# Shaping a nanobody against a DUF3781 protein

The target is a DUF3781 domain-containing protein from Lactobacillaceae, and its sequence here may cover just one domain.

Target sequence: MPANPELLASIKNQVCYTDLVYQRVNKKLKVDFSRSEIEKLVQDILSDDQTTVEKQGKNYYVSGLAYSTRLTINSFNFRLIAADRL

Starting nanobody: EVQLVESGGGLVKPGGSLRLSCAASGRTSFLFAMAWFRQAPGKEREFVSAIERNGKTYYADSVKGRFTISRDNAKNSLYLQMNSLRAEDTAVYYCAATHSIEWSDSESSFPYWGQGTLVTVSS

In silico complex, binder last:
Amino acid sequence: MPANPELLASIKNQVCYTDLVYQRVNKKLKVDFSRSEIEKLVQDILSDDQTTVEKQGKNYYVSGLAYSTRLTINSFNFRLIAADRL
Amino acid sequence: EVQLVESGGGLVKPGGSLRLSCAASGRTSFLFAMAWFRQAPGKEREFVSAIERNGKTYYADSVKGRFTISRDNAKNSLYLQMNSLRAEDTAVYYCAATHSIEWSDSESSFPYWGQGTLVTVSS
């Protein structure tokens, strides 16, 4: 289980959001978070000691085990694509 | 990390009421579930009640209708209103919390615990 703290820090600094992703996150995780809460959640996952990252194709797949949440982030433009339950 | 501190325990007569509080500090923005457990002398720790961030509540059968759990997400606080107290409610009450959206009434679901607050129900 390779943690890659340099890559996670890079993603943390660059991640960005489209208007539609917030609704998708709430729907996929079955939660009711505000936009600012979703952005904070993403930052917290990317900062957590148990979080791992894997690049597969065009995307980073970030596994936030403490949060039971996986993030999918485009590796070219750093847009959050999805959040899924682990 | 998350720190939890319970307060509000004490001595109360049967039929009385008591309100417990738990203050959370540290990485608290996404404590998805918060819960109360209790441990009577010589017994295993048991689930009492839990509440999810969206307000959905869960109760052990032994406390339904008598206890009310609540949380204040802005203050990062958890509460347990205990009414119609009985001698068998005597225990140390613990606050517990998790970030995980996957949890159960098992204590193994909760990585963060407070130190406990003693509730004694006695004549």

The target site spans helices (Leu29, Glu37, Lys40, Leu41, Asp44, Ala66, Tyr67), strands (Ser68, Thr69, Arg85) and loops (Val31, Asp32, Phe33, Asp48, Asp49).

All structures and binding effects here are computed, not measured, and may be mistaken. Each trial mutates the template, the best design so far, in its binding loops, CDR1 to CDR3. The starting nanobody has no reliably modelled position on the target.

## Trial 1: S29G

What happens when Ser29 in CDR1, with no dependable contacts, becomes glycine?

Result: Computed binding is essentially unchanged, and the template stays. Gly29 only grazes target Lys40 and Asp44.

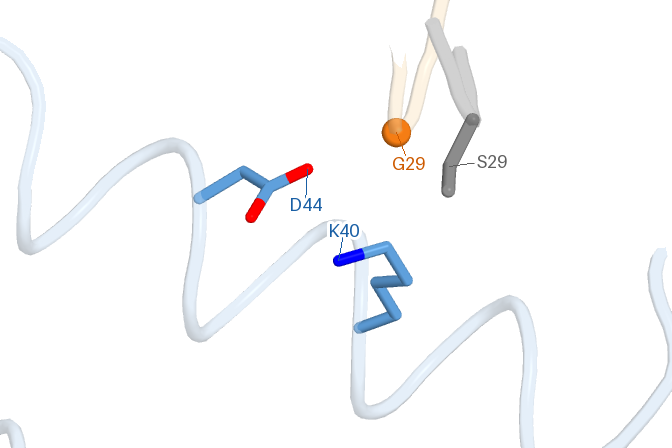
S29G near target Lys40 and Asp44, with the old side chain gray, the new one orange and target residues blue. Throughout, dashed lines are the polar contacts of just the one model drawn; the text goes by what most predictions agree on, which may be fewer bonds.

## Trial 2: E102V

Glu102 in CDR3 also has no established partner. How does a small, nonpolar valine compare?

Result: It brings a predicted gain, and E102V joins the template. Val102 rests against target Ser68, where an uncharged side chain may be easier to bury.

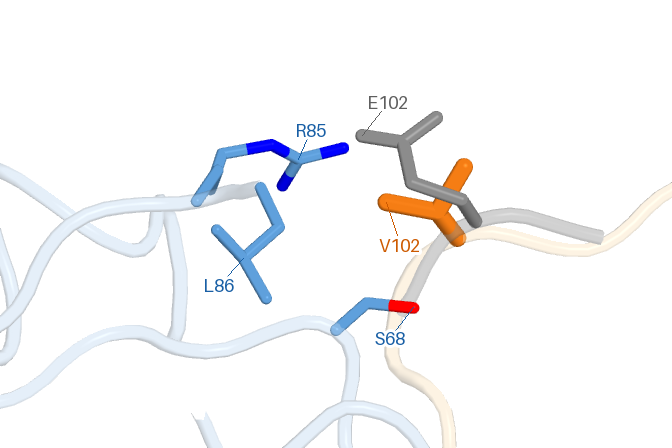
E102V with target Ser68, Arg85 and Leu86.

## Trial 3: S29K+F30I+S100K

Binder Ser29 now hydrogen-bonds to target Asp44, and Phe30 lies against target Phe33, Glu37 and Leu41. In CDR3, Ser100 pairs backbones with target Ala66 and hydrogen-bonds to Ser68. What do two lysines and an isoleucine do here?

Result: Computed binding drops sharply, and the mutations are discarded. No convincing pose remains. Long, charged lysines may fit poorly where serines bonded, though losing the ring could also matter.

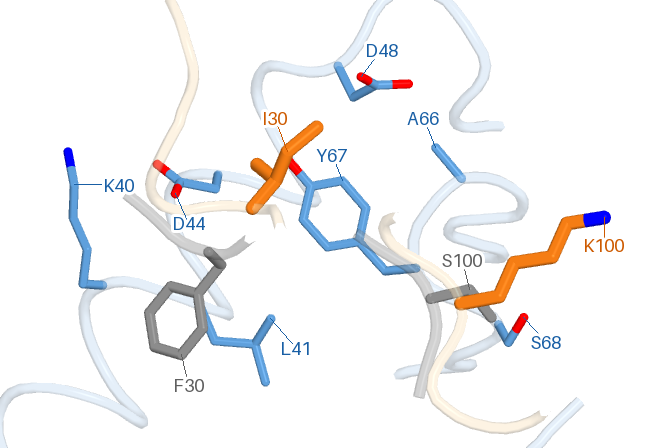
F30I and S100K laid onto the earlier pose, near target Leu41, Asp44, Ala66 and Ser68.

## Trial 4: S100L

What if only binder Ser100, bonded to target Ala66 and Ser68, changes to leucine?

Result: The design is far less likely to bind, by the model, and cannot be placed reliably. Leucine adds bulk and removes the hydroxyl, suggesting that this spot suits a small polar residue.

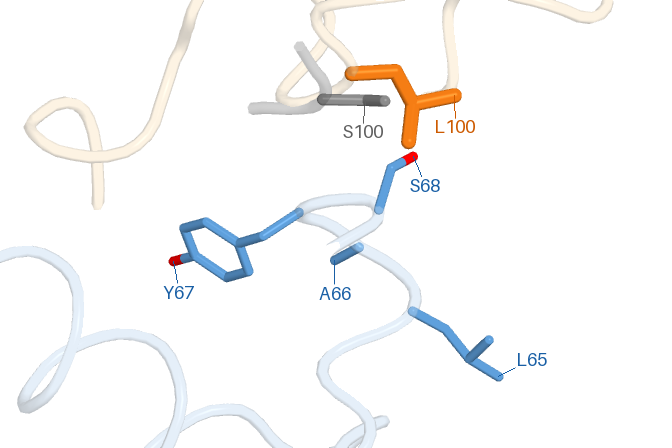
S100L laid onto the earlier pose, beside target Ala66, Tyr67 and Ser68.

## Trial 5: H99K

His99 in CDR3 leans on target Tyr67. What does lysine change?

Result: Computed binding goes up greatly, and H99K is carried forward. Lys99 keeps the Tyr67 contact and forms a salt bridge with target Asp48, while binder Phe32 picks up target Val31. Lysine probably works because its hydrocarbon stem can lie along the ring as its charged tip reaches the acid.

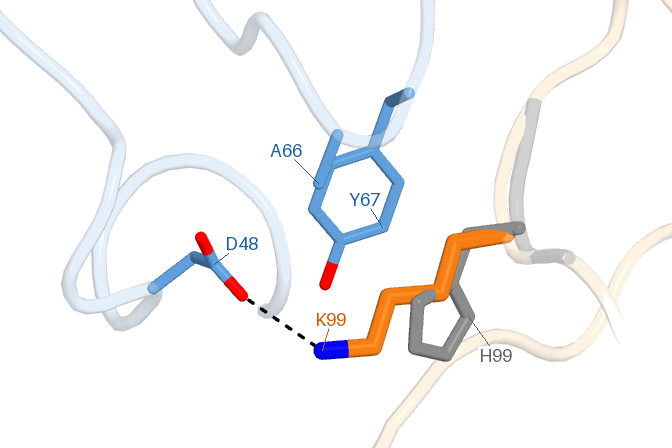
H99K with target Asp48, Ala66 and Tyr67.

## Trial 6: S29Y+F32M+R53Q

In CDR1, Ser29 brushes target Lys40 and Asp44, and Phe32 contacts target Val31 and Phe33. Arg53 in CDR2 forms a salt bridge with target Glu37. How do tyrosine, methionine and glutamine fare in their places?

Result: The predicted loss is large, so the template stands. Tyr29 skims target Lys40, Met32 has no lasting partner, and Gln53 trades the salt bridge for contact with target Phe33. Binder Phe30 leaves target Phe33 and Leu41, while binder Arg27 pairs with target Asp44 but nears the like charge of Lys40. This rearrangement may explain the loss, with no single mutation clearly responsible.

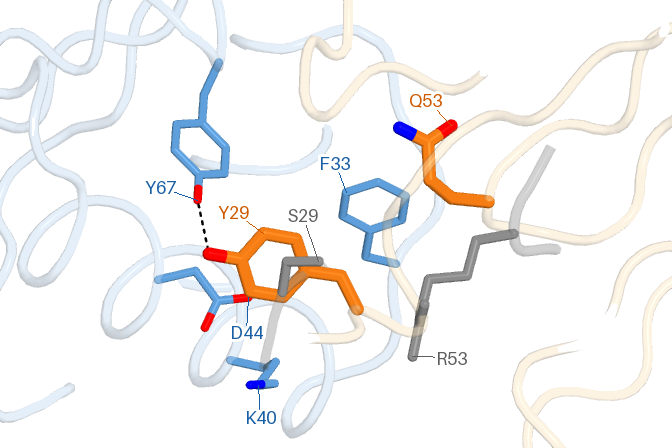
S29Y and R53Q, with the old binder laid onto the new pose, near target Phe33, Lys40 and Asp44.

## Trial 7: R27N+F32H+I101R

Arg27 in CDR1 has no consistent contact, and binder Phe32 touches target Val31 and Phe33. Ile101 in CDR3 sits against target Leu29 and pairs backbones with Tyr67. What follows from asparagine, histidine and arginine here?

Result: They are expected to hurt badly and are dropped. The model finds no settled pose, plausibly because polar side chains now face a hydrophobic patch.

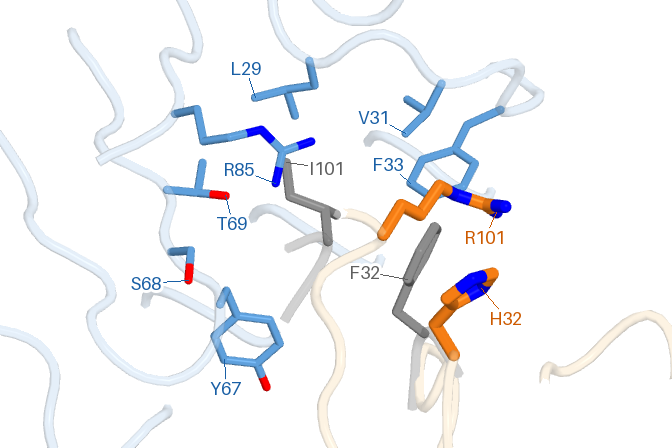
I101R and F32H with target Leu29, Val31, Phe33 and Tyr67.

## Trial 8: S29G+F32M+R53Y

Binder Ser29 still grazes target Lys40 and Asp44, Phe32 meets target Val31 and Phe33, and Arg53 pairs with target Glu37. What about glycine, methionine and tyrosine?

Result: The combination is expected to enhance affinity greatly and becomes the template. Met32 nestles against target Phe33 and Leu41, Tyr53 lies on target Glu37 and Lys40, and Gly29 makes only glancing contact. Binder Phe30 gains packing and a backbone hydrogen bond with target Tyr67, and binder Asn54 bonds to the backbone of target Asp32. CDR1 and CDR2 seem to seat more closely, though this trial cannot divide the credit.

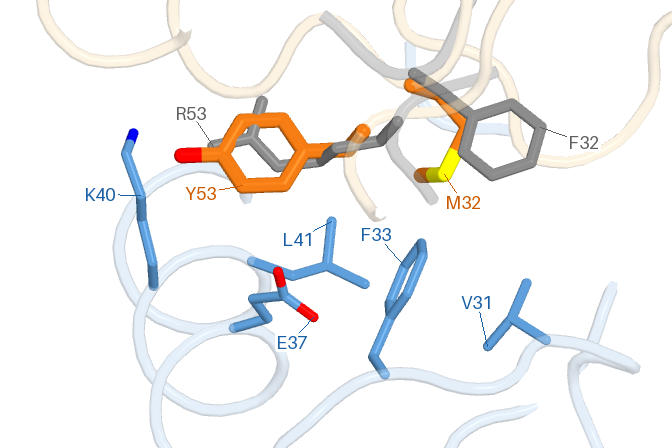
R53Y and F32M with target Phe33, Glu37, Lys40 and Leu41.

## Trial 9: M32F

Binder Met32 touches target Phe33 and Leu41. What does restoring phenylalanine do?

Result: Computed binding falls steeply, so Met32 stays. Phe32 contacts target Val31 and Phe33 but misses Leu41. Binder Asn54 loses target Asp32 and Phe33, and Ile101 loses target Val31. Flexible methionine probably fits where a rigid ring displaces its neighbours.

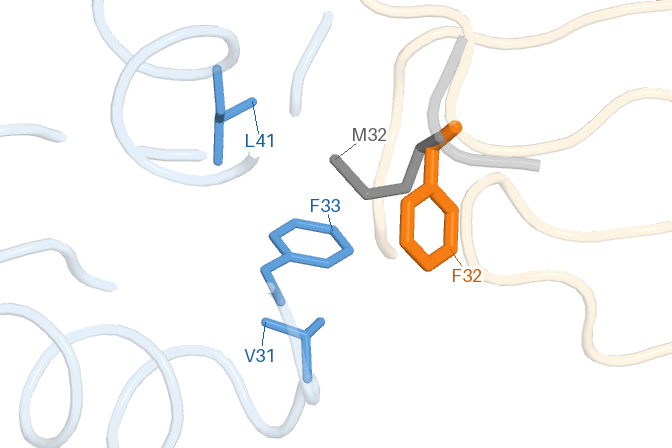
M32F with target Val31, Phe33 and Leu41.

## Trial 10: F30E+Y53W+K99R

Binder Phe30 sits among target Phe33, Lys40, Leu41, Asp44 and Tyr67. Tyr53 covers target Glu37 and Lys40, and Lys99 engages target Asp48, Ala66 and Tyr67. How do glutamate, tryptophan and arginine compare?

Result: By the model, this variant is much less likely to bind, and it lacks a trustworthy pose. Burying glutamate among hydrophobic residues beside target Asp44 is a plausible cause, but is not tested alone.

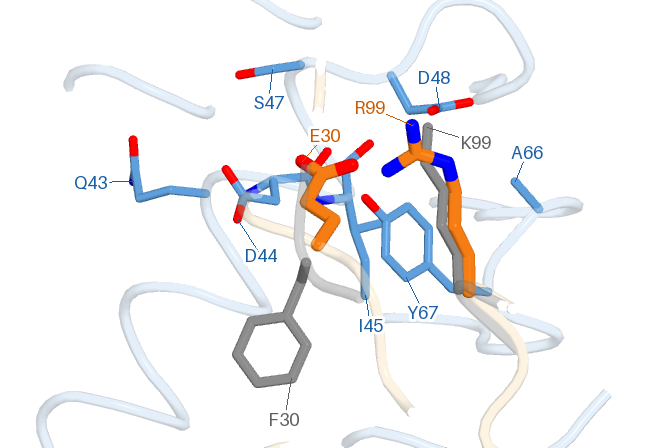
F30E and K99R laid onto the earlier pose, near target Asp44, Asp48 and Tyr67.

## Trial 11: Y53R

What if binder Tyr53, resting on target Glu37 and Lys40, returns to arginine?

Result: A large predicted loss keeps Tyr53 in the template. Arg53 hardly reaches either residue, its earlier salt bridge does not return, and binder Asn54 loses its bond to target Asp32. The ring likely offers a flat packing surface without putting positive charge near target Lys40.

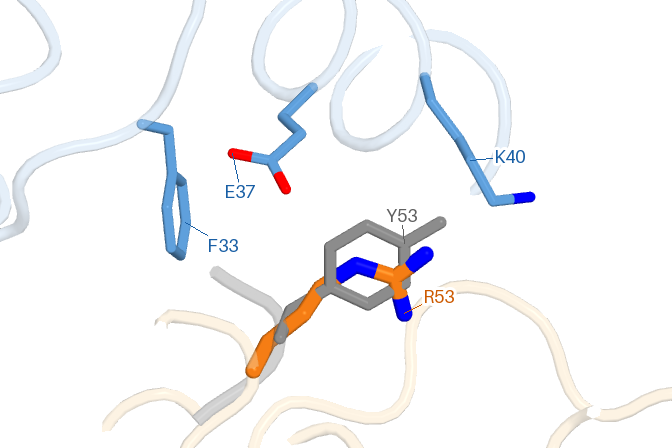
Y53R with target Phe33, Glu37 and Lys40.

## Trial 12: F30M+K99R+V102D

Binder Phe30 has contacts including target Phe33, Leu41 and Tyr67, Lys99 pairs with target Asp48, and Val102 touches target Ser68. What comes of methionine, arginine and aspartate?

Result: Computed binding goes down, and the template holds. Arg99 preserves the salt bridge and Asp102 adds one with target Arg85. However, Met30 misses target Tyr67, binder Met32 leaves target Leu41, and Asn54 loses its bond to target Asp32. The added charge pair apparently cannot offset these losses.

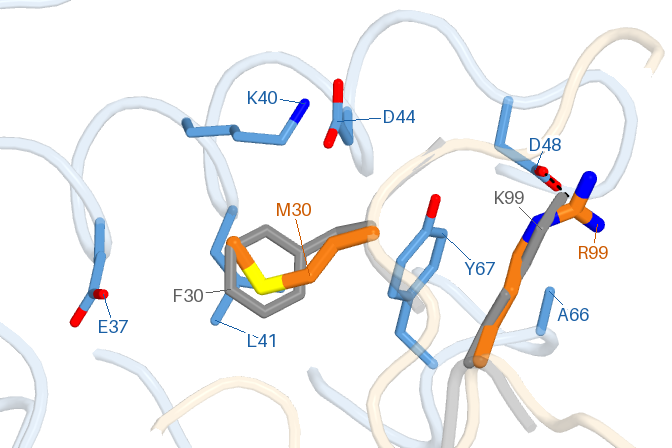
F30M and K99R with target Leu41, Asp44, Asp48 and Tyr67.

## Trial 13: M32W

How does tryptophan fare in place of binder Met32, against target Phe33 and Leu41?

Result: It is expected to reduce affinity markedly and is not kept. Like phenylalanine, Trp32 reaches target Val31 and Phe33 but not Leu41, and binder Phe30 loses its hold on target Tyr67. Again, a ring seems too bulky or rigid.

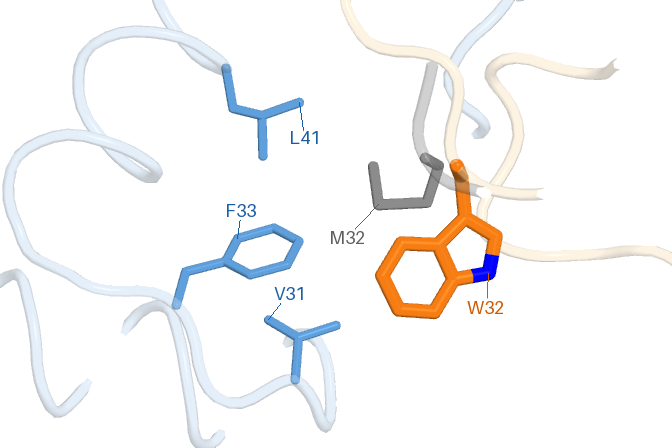
M32W with target Val31, Phe33 and Leu41.

## Trial 14: Y53L+K99I+S100T

Binder Tyr53 lies on target Glu37 and Lys40, Lys99 pairs with target Asp48, and Ser100 bonds to target Ala66 and Ser68. What do branched leucine, isoleucine and threonine bring?

Result: They bring a heavy predicted loss and are set aside. No dependable pose emerges. Isoleucine cannot form the salt bridge, though the missing ring or threonine's extra methyl may contribute too.

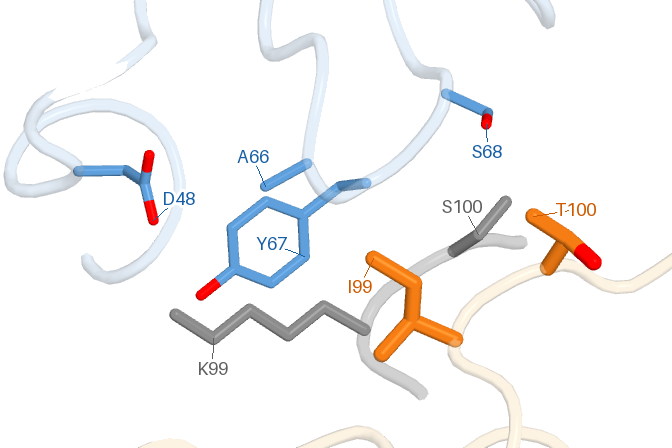
K99I and S100T with target Asp48, Ala66, Tyr67 and Ser68.

## Trial 15: G29S+Y53R+N54G

Binder Gly29 skims target Lys40, Asp44 and Tyr67, and Tyr53 covers target Glu37 and Lys40. Asn54 in CDR2 holds target Asp32 and Phe33. What happens with serine, arginine and glycine?

Result: Computed binding drops far below the template's. Ser29 hydrogen-bonds to target Asp44 and Arg53 forms a salt bridge with target Glu37, but Gly54 has no stable contact. Binder Phe30 loses its backbone bonds, and Arg27 its salt bridge with target Asp49. The new polar contacts seem a poor exchange.

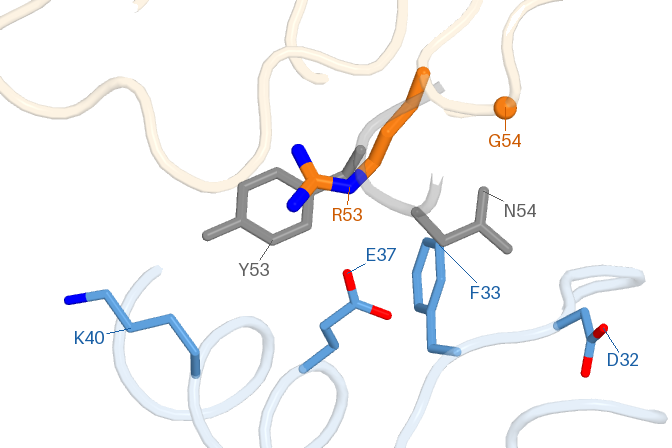
Y53R and N54G with target Asp32, Phe33, Glu37 and Lys40.

## Trial 16: G29H

Binder Gly29 lightly touches target Lys40, Asp44 and Tyr67. What does histidine do there?

Result: It is expected to hurt considerably. His29 merely brushes target Asp44, while binder Arg27 loses target Asp49 and Phe30 loses target Tyr67. In this template, glycine may permit a loop shape that positions its neighbours, although it makes no clear difference in the starting design.

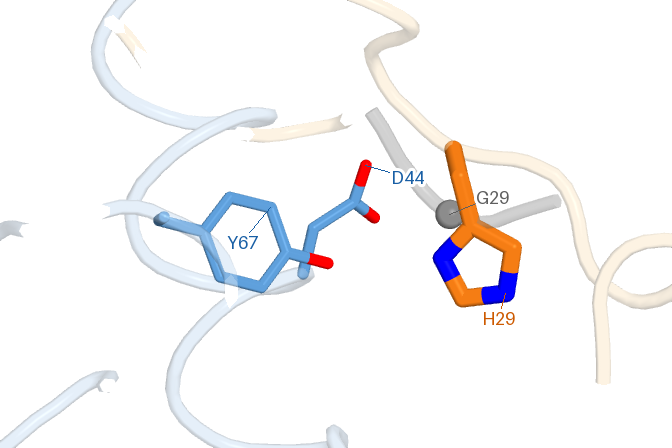
G29H with target Asp44 and Tyr67.

## The final design

The best design is the trial 8 template, S29G+F32M+R53Y+H99K+E102V. By the model, it is far more likely to bind than the start, and its interface is confidently predicted.

Final sequence: EVQLVESGGGLVKPGGSLRLSCAASGRTGFLMAMAWFRQAPGKEREFVSAIEYNGKTYYADSVKGRFTISRDNAKNSLYLQMNSLRAEDTAVYYCAATKSIVWSDSESSFPYWGQGTLVTVSS

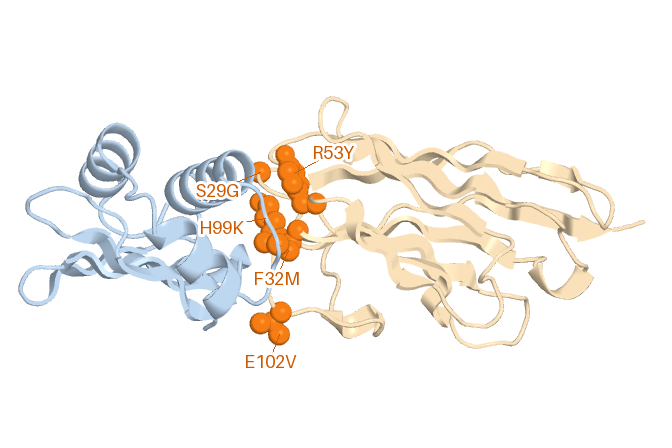
The final complex, with the target pale blue, the binder pale orange and side chains that differ from the start as orange spheres.

## What does this target want from a binder?

In CDR1, the predictions favor flexible Met32 against target Phe33 and Leu41, and tiny Gly29 beside Phe30. Aromatic Phe30 spans target Phe33, Leu41 and Tyr67, though it is never mutated alone, and Arg27 pairs with target Asp49. In CDR2, they favor the Tyr53 ring over target Glu37 and Lys40, with polar Asn54 bonding to target Asp32.

In CDR3, they favor positive Lys99 facing target Asp48, with small polar Ser100 and nonpolar Val102 at target Ser68. Hydrophobic Ile101 covers target Leu29 and Val31, and the loop's backbone pairs with target Ala66 and Tyr67.

The predictions argue against bulk at binder positions 29 and 100, rings at 32 and arginine at 53. Combined mutations also suggest avoiding charge at 30 and 101, and any new salt bridge that comes at the cost of packing and backbone hydrogen bonds.